Side-chain swaps in a nanobody against a Brevundimonas acetyltransferase

The target is a GNAT family N-acetyltransferase from Brevundimonas.

Target sequence: MTIHTPRPPADDGDWTLLQSRIDRSFWQWDRRREPGAPVLSRFVILRPPERLDYDTFDEAEAMFEAMEE

Starting nanobody, numbered sequentially along the chain: QVQLQESGGGLVQPGGSLRLSCTASESFDSVPAVGWYRQISGKERELVARIRTSTGKTDYSDSVKGRFTITRDNTKNTVYLQMNSLKRGDTAVYYCNALFYGRGEFLSIWGQGTQVTVSS

This is the structural model for those sequences.
């Protein structure tokens, strides 16, 4: 069994892997705009060479589930 | 000002069970998703289990399906993670996260983390 361990984008911030498939990964990207500010969350799908950025969790999740391998 | 408090971590033998609790200082009702994440030493933080508050839909990582169960107690602002059949590979710091929507943006509140160690 081969364990797939995707790598997050290089952008600054904290990356959390939400889900992965053989050809793509779904991430939450957290960062503060400035010290003391709320933690802003964005959502990113990687399907190399493509990257899709979303402002909303629901849109990103729907796209990730709908994408074909 | 919302704060999350995790509890229930500890040392357990392989095959054992633990239940983690995450209690919020305010209601989860306005929070689209609440869940558990873990960071295994040397790896990226990853989803373990998530529950959507409006529908009760749950999602699990493949590595924990069938062994872990997320549940929500709506009356106590608390989410639980029941962890059964624990393996050494489950050793990690476990974090609670509440993802909420405010001012046109998604924002995260993270707990401080609770250590789970599976060792014989």
């Amino acid at each position: 069994m081969t364990i797939h361990t995707p790598r997050p984008p290089a952008d600054d911030g904290d990356w959390t892997l939400l889900q992965s498939r053989i050809d793509r990964s779904f991430w939450q990207w957290d960062r503060r705009r400035e010290p003391g500010a709320p933690v802003l969350s964005r959502f990113v799908i990687l399907r190399p060479p493509e990257r899709l950025d979303y402002d909303t969790f629901d849109e990103a999740e729907a796209m990730f589930e709908a994408m074909e391998e | 000002q919302v704060q999350l408090q995790e509890s229930g971590g500890g040392l357990v033998q392989p095959g054992g069970s633990l239940r983690l609790s995450c209690t919020a200082s305010e209601s989860f009702d306005s929070v689209p998703a609440v869940g558990w994440y873990r960071q295994i030493s040397g790896k990226e933080r990853e989803l373990v289990a998530r529950i959507r508050t409006s529908t009760g839909k749950t999602d699990y990582s493949d590595s924990v399906k069938g062994r872990f169960t997320i549940t929500r107690d709506n009356t106590k602002n608390t989410v639980y993670l029941q962890m059964n059949s624990l393996k050494r590979g489950d050793t990690a710091v476990y974090y609670c996260n509440a993802l909420f929507y405010g001012r046109g943006e998604f924002l995260s509140i993270w707990g401080q983390g609770t250590q789970v160690t599976v060792s014989s």

Nothing here was measured: all structures and effects on binding are computational predictions.

The first mutant carries N97Y in the nanobody's CDR3 and ranks far lower than the starting design, which serves as the initial reference. Asn97 only grazes the target's Gln28, and with tyrosine the complex cannot be modelled reliably. A large ring may not fit where the small amide sits.

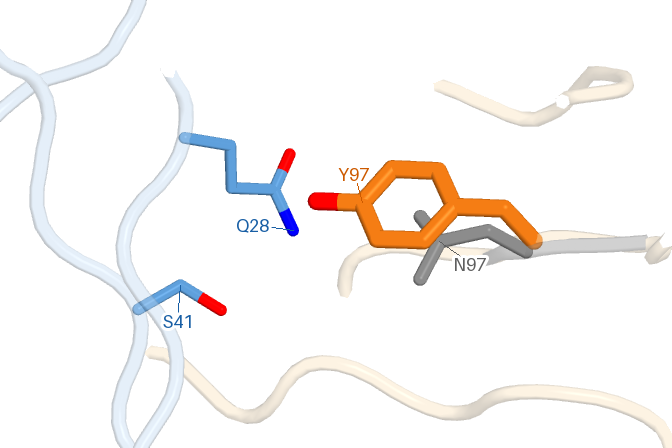
N97Y laid onto the earlier design's pose, with the old side chain gray, the new one orange, and target residues Gln28 and Ser41 blue. Each close-up shows one of several predicted models, with close polar atoms joined by dashes; some don't hold up in repeat predictions, and the text doesn't count them.

With E105Q, also in CDR3, predicted affinity falls. Glu105 forms a salt bridge with the target's Arg33 and rests against its Leu40. Glutamine has nearly the same shape but no charge, which suggests that the charge matters, although the mutant yields no dependable structure to confirm this.

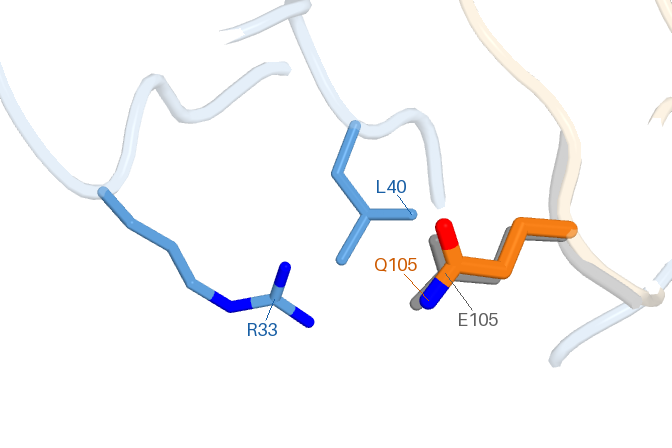
E105Q beside target residues Arg33 and Leu40.

The CDR3 swap L99M ranks lower than the reference. Leu99 lies against the target's Phe43 and Phe57, while the mutant's placement is uncertain. Branched leucine may fit these rings better than the more flexible methionine does.

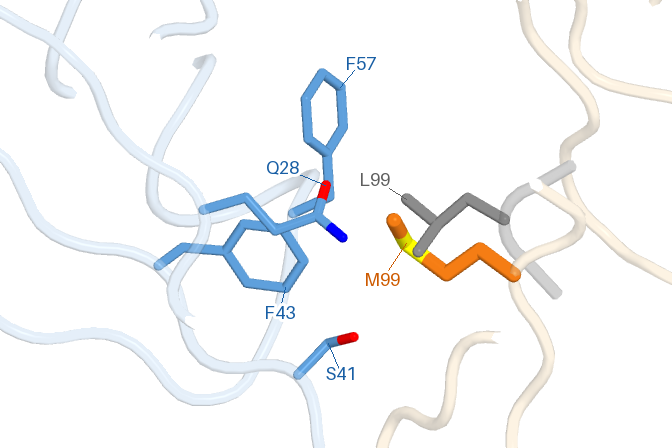
L99M with target residues Gln28, Ser41, Phe43 and Phe57.

F106I+L107Y changes adjacent CDR3 residues, and predicted affinity rises sharply. Ile106 keeps the main-chain hydrogen bond to the target's Ser41 and the contact with Phe43, and it packs against Ser41 where phenylalanine reached Thr56 and Phe57. Tyr107 covers the target's Pro38 and Leu40, as leucine did, and also meets Val39 in this model. Nearby, the binder's Leu99 loses touch with Phe43.

Isoleucine favors an extended backbone, which may suit pairing with a target strand, and tyrosine offers proline a broad, flat face. Neither swap can be credited alone. This mutant becomes the reference.

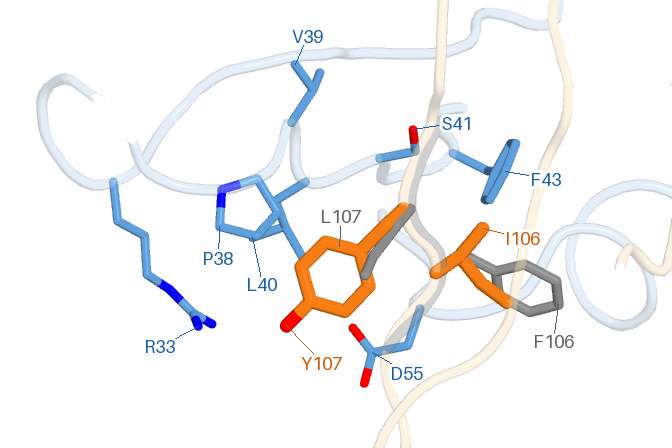
F106I+L107Y among target residues Pro38, Val39, Leu40, Ser41 and Phe43.

P32H, in CDR1, ranks higher. Pro32 has no lasting contact with the target, whereas histidine hydrogen-bonds to Asp58 on a target helix, a bond that proline cannot donate and a likely source of the gain. Elsewhere, the binder's Lys57 gains a salt bridge to Glu61, its Leu99 regains Phe43, and its Arg50 loses a hydrogen bond to Gln28. His32 is carried forward.

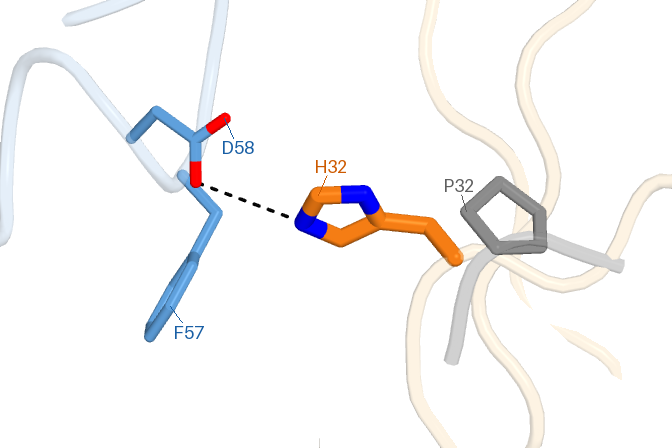
P32H beside target residues Phe57 and Asp58.

S54E, in CDR2, leaves predicted affinity about the same. Neither serine nor glutamate engages the target steadily, so the added charge apparently finds no partner. The reference keeps Ser54.

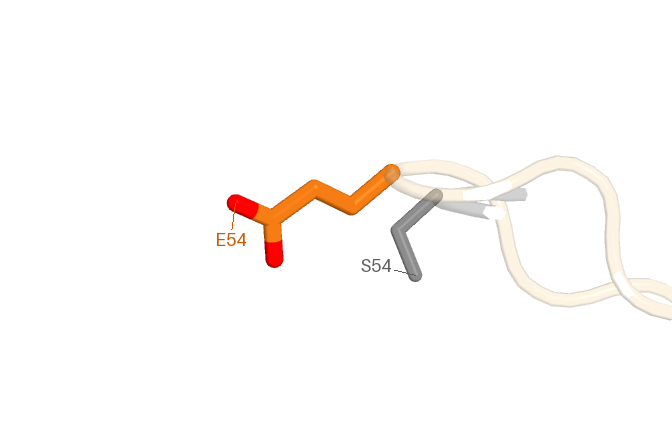
S54E, with no target residue near enough to draw.

The CDR3 pair N97L+I106R ranks far lower. In the reference, Asn97 brushes the target's Gln28, and Ile106 lies against its Phe43 and Thr56 while pairing with the backbone of Ser41. The mutant has no reliable docked structure. Burying a charge beside Phe43 could be costly, as could losing the small polar residue at binder position 97, but the effects cannot be separated.

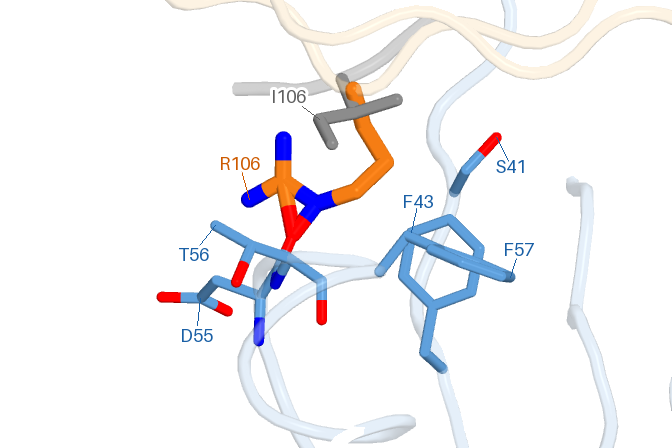
I106R with target residues Ser41, Phe43, Asp55, Thr56 and Phe57.

I106F+Y107L restores the starting residues at these CDR3 positions, and predicted affinity falls steeply. Phe106 reaches the target's Phe57 again, but Leu107 holds only Leu40 and lets go of Pro38. The binder's Lys57 also loses its salt bridge to Glu61, and its Ser108 loses a hydrogen bond to Asp30. The isoleucine and tyrosine pair is thus favored with His32 present too, even though phenylalanine touches more of the target.

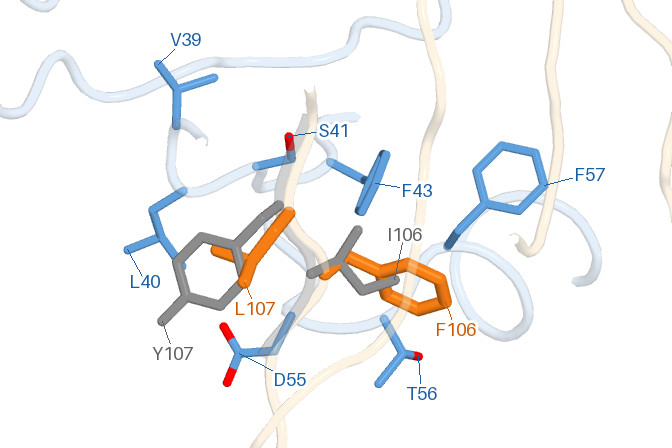
I106F+Y107L among target residues Leu40, Ser41, Phe43, Thr56 and Phe57.

For Y101F in CDR3, the ranking is essentially unchanged. Tyr101 only skims the target's Asp58, and phenylalanine makes no persistent contact. The hydroxyl seems to contribute little, and the swap is not kept.

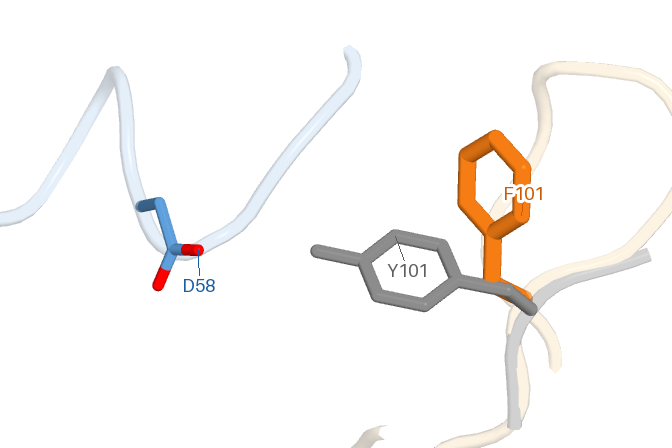
Y101F near target residue Asp58.

Y107H ranks about level with the reference. At this CDR3 position, histidine preserves the packing against the target's Pro38 and Leu40 and also touches Val39. A smaller flat ring can apparently do the same job. Tyr107 stays.

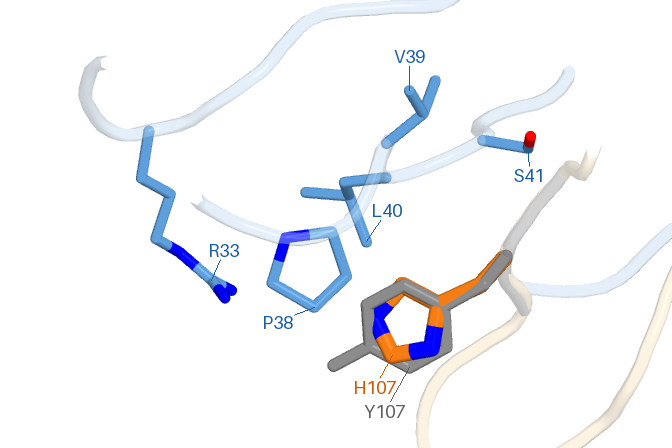
Y107H with target residues Pro38, Val39 and Leu40.

With Y107R at the same site, predicted affinity falls a long way. Arginine still touches the target's Pro38 but loses Leu40. A flexible, charged chain is probably a poor cover for this nonpolar patch, and the target's nearby Arg33 may repel it.

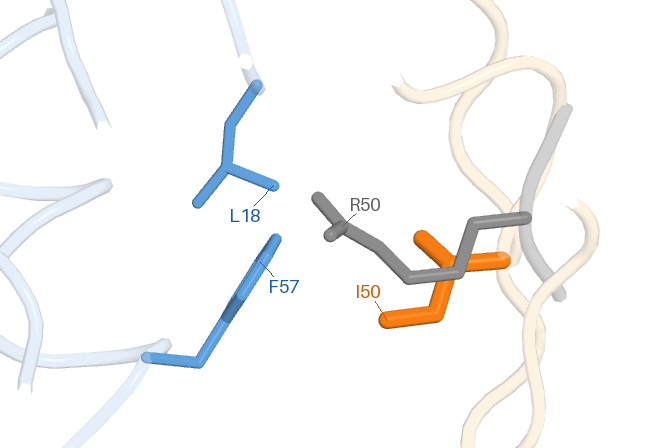

R50I beside target residues Leu18 and Phe57.R50I, a CDR2 swap made from the same reference just before Y107R, leaves the ranking about where it was. Isoleucine packs against the target's Phe57 as arginine does, so a nonpolar surface may suffice there. The binder's Glu44 trades contact with Pro8 for a salt bridge to Arg7, and its Ser108 loses the bond to Asp30. Neither R50I nor Y107R is carried forward.



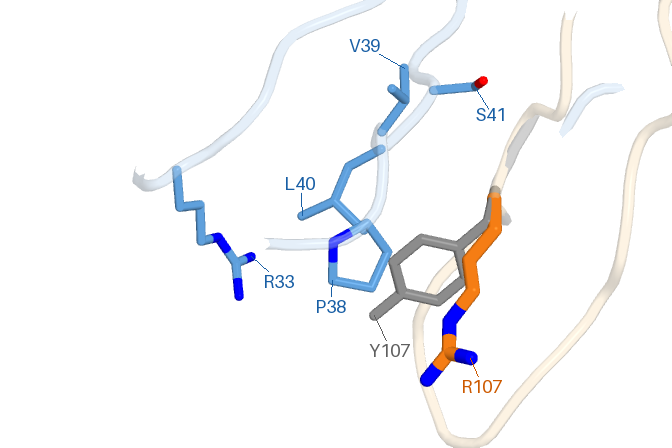
Y107R with target residues Arg33, Pro38 and Leu40.

E105Y, in CDR3, ranks lower. Tyrosine keeps the contact with the target's Leu40 but gives up the salt bridges that Glu105 makes in this reference with Arg33 and Arg42. Together with E105Q, this points to a preference for negative charge here.

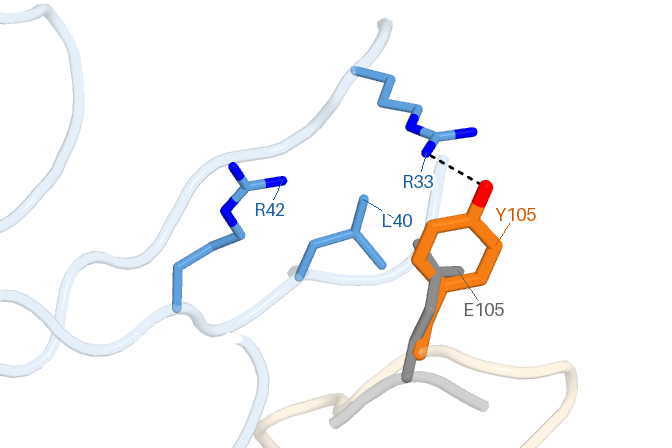
E105Y with target residues Arg33, Leu40 and Arg42.

Predicted affinity rises with A33L in CDR1. The binder's Ala33 has no steady partner, while leucine reaches the target's Phe57. Covering more of that ring plausibly outweighs the loss of the salt bridge from the binder's Lys57 to Glu61. This mutant becomes the reference.

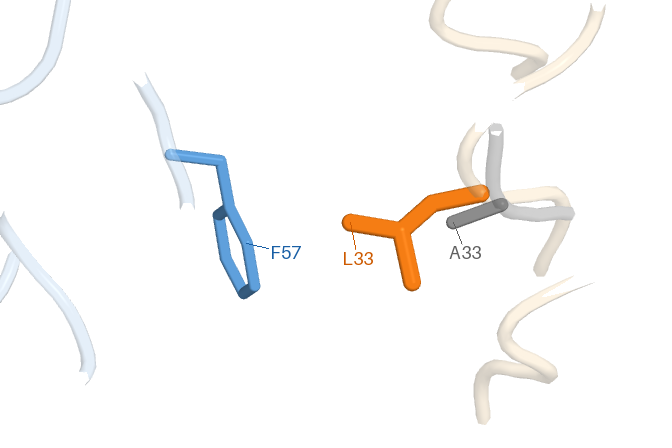
A33L beside target residue Phe57.

D59H, in CDR2, makes no clear difference to the ranking. Asp59 sits near the like-charged Glu61 of the target, and histidine removes that pairing while only grazing Gln19. The repulsion may be weak, perhaps screened by water. Asp59 is retained.

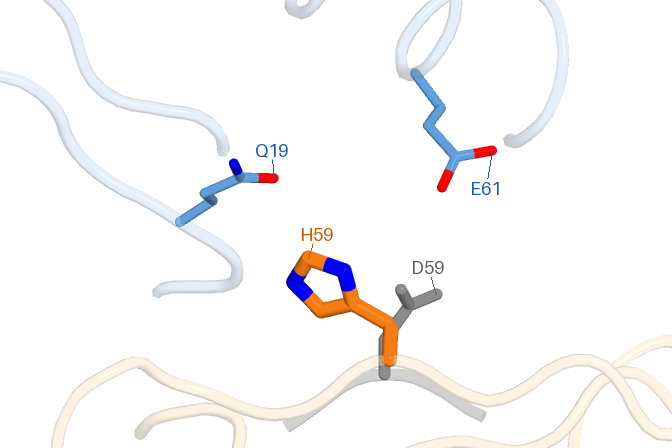
D59H with target residues Gln19 and Glu61.

The CDR3 mutant I106L+S108G ranks lower. Leu106 keeps the target's Ser41 backbone bond and Phe43 contact but loses Thr56. Ser108 hydrogen-bonds to the target's Gln28, Asp30 and Ser41, whereas glycine retains only the main-chain bond to Val39. The binder's His32 also loses its bond to Asp58, while its Leu99 gains contact with Gln28. Removing the serine's network is a plausible cause, though either swap may contribute.

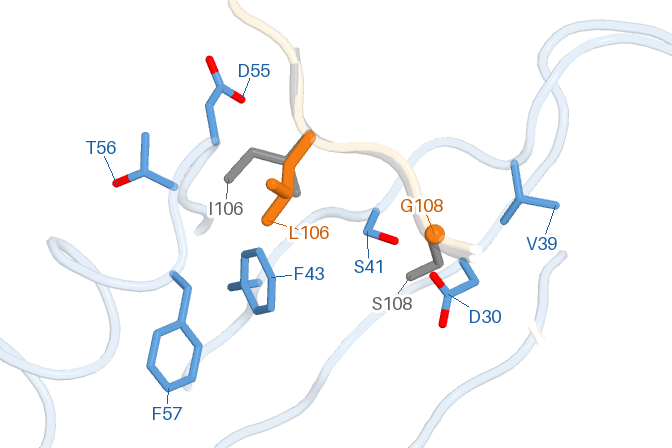
I106L+S108G among target residues Asp30, Val39, Ser41, Phe43 and Thr56.

With L33I in CDR1, predicted affinity holds steady. Both isomers lie against the target's Phe57, suggesting that a medium-sized aliphatic group matters more than where it branches. Leu33 stays.

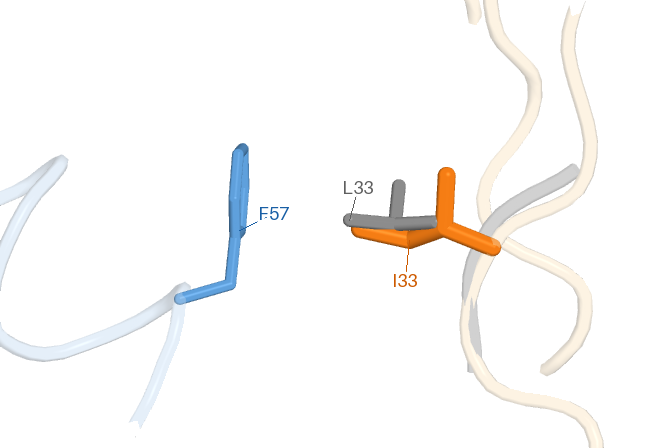
L33I beside target residue Phe57.

E105S+Y107S, in CDR3, ranks far lower. Ser105 loses the salt bridge to the target's Arg33 and scarcely reaches Leu40, while Ser107 only skims the stretch from Pro38 to Ser41. The binder's Ile106 and Ser108 lose packing against Thr56 and Val39, respectively, and its Glu44 shifts from Pro8 to Arg7. The short side chains probably leave this patch poorly covered.

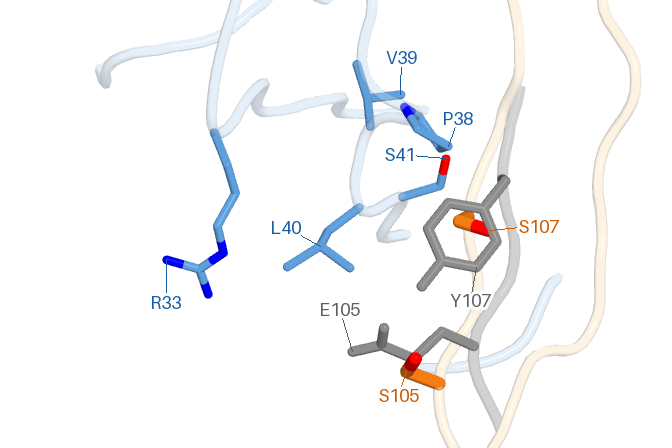
E105S+Y107S with target residues Arg33, Pro38, Val39, Leu40 and Ser41.

L33Y+L99M combines swaps in CDR1 and CDR3, and predicted affinity falls sharply. Tyr33 still meets the target's Phe57, and Met99 touches both Phe43 and Phe57, so the local contacts do not explain the result. Farther away, the binder's Arg52 and Glu105 lose their salt bridges to Glu61 and Arg33, and its Glu44 leaves Pro8, while new contacts form with the target's Pro38 and Asp30. The larger residues may shift the whole nanobody. Since L99M alone ranked lower earlier, tyrosine cannot be assigned all the blame.

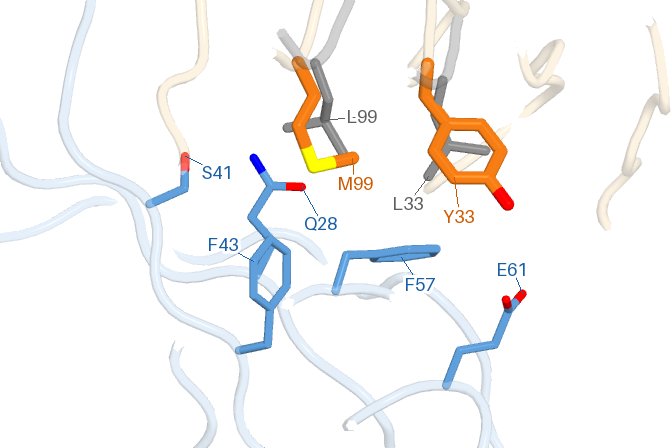
L33Y+L99M among target residues Gln28, Phe43, Phe57 and Glu61.

The best design overall is P32H+A33L+F106I+L107Y. It ranks far higher than the starting nanobody, and its interface is predicted with confidence.

Final sequence: QVQLQESGGGLVQPGGSLRLSCTASESFDSVHLVGWYRQISGKERELVARIRTSTGKTDYSDSVKGRFTITRDNTKNTVYLQMNSLKRGDTAVYYCNALFYGRGEIYSIWGQGTQVTVSS

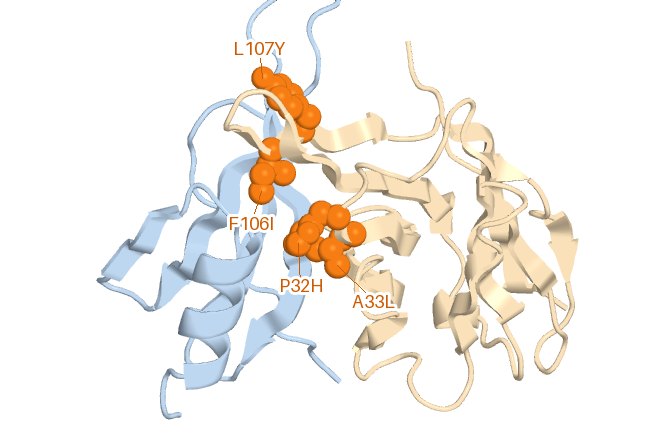
The whole final complex, with the target pale blue, the binder pale orange, and the side chains that differ from the start as orange spheres.

Against this target, the predictions favor a CDR3 that pairs its backbone with the target's Val39 and Ser41. Along that stretch, the binder does best with an acid at 105 facing Arg33, a flat ring such as tyrosine or histidine at 107 over Pro38 and Leu40, and isoleucine at 106 against Phe43. Serine at 108 bonds to the target's Gln28, Asp30 and Ser41, though positions 106 and 108 were only changed in combinations.

At the target's helix, the models favor histidine at binder position 32 to bond with Asp58, and leucine or isoleucine at 33 to cover Phe57, with leucine at 99 against nearby Phe43. The binder's Arg50 and Arg52 add salt bridges, although isoleucine is tolerated at 50. Its framework residues Tyr37, Glu44, Arg45, Leu47 and Trp110 complete the interface but were not varied, and the swaps tried at 54, 59 and 101 change little. The predictions argue against neutralizing Glu105, placing tyrosine at 97, methionine at 99 or arginine at 107, and trimming the CDR3 contact residues down to serine or glycine.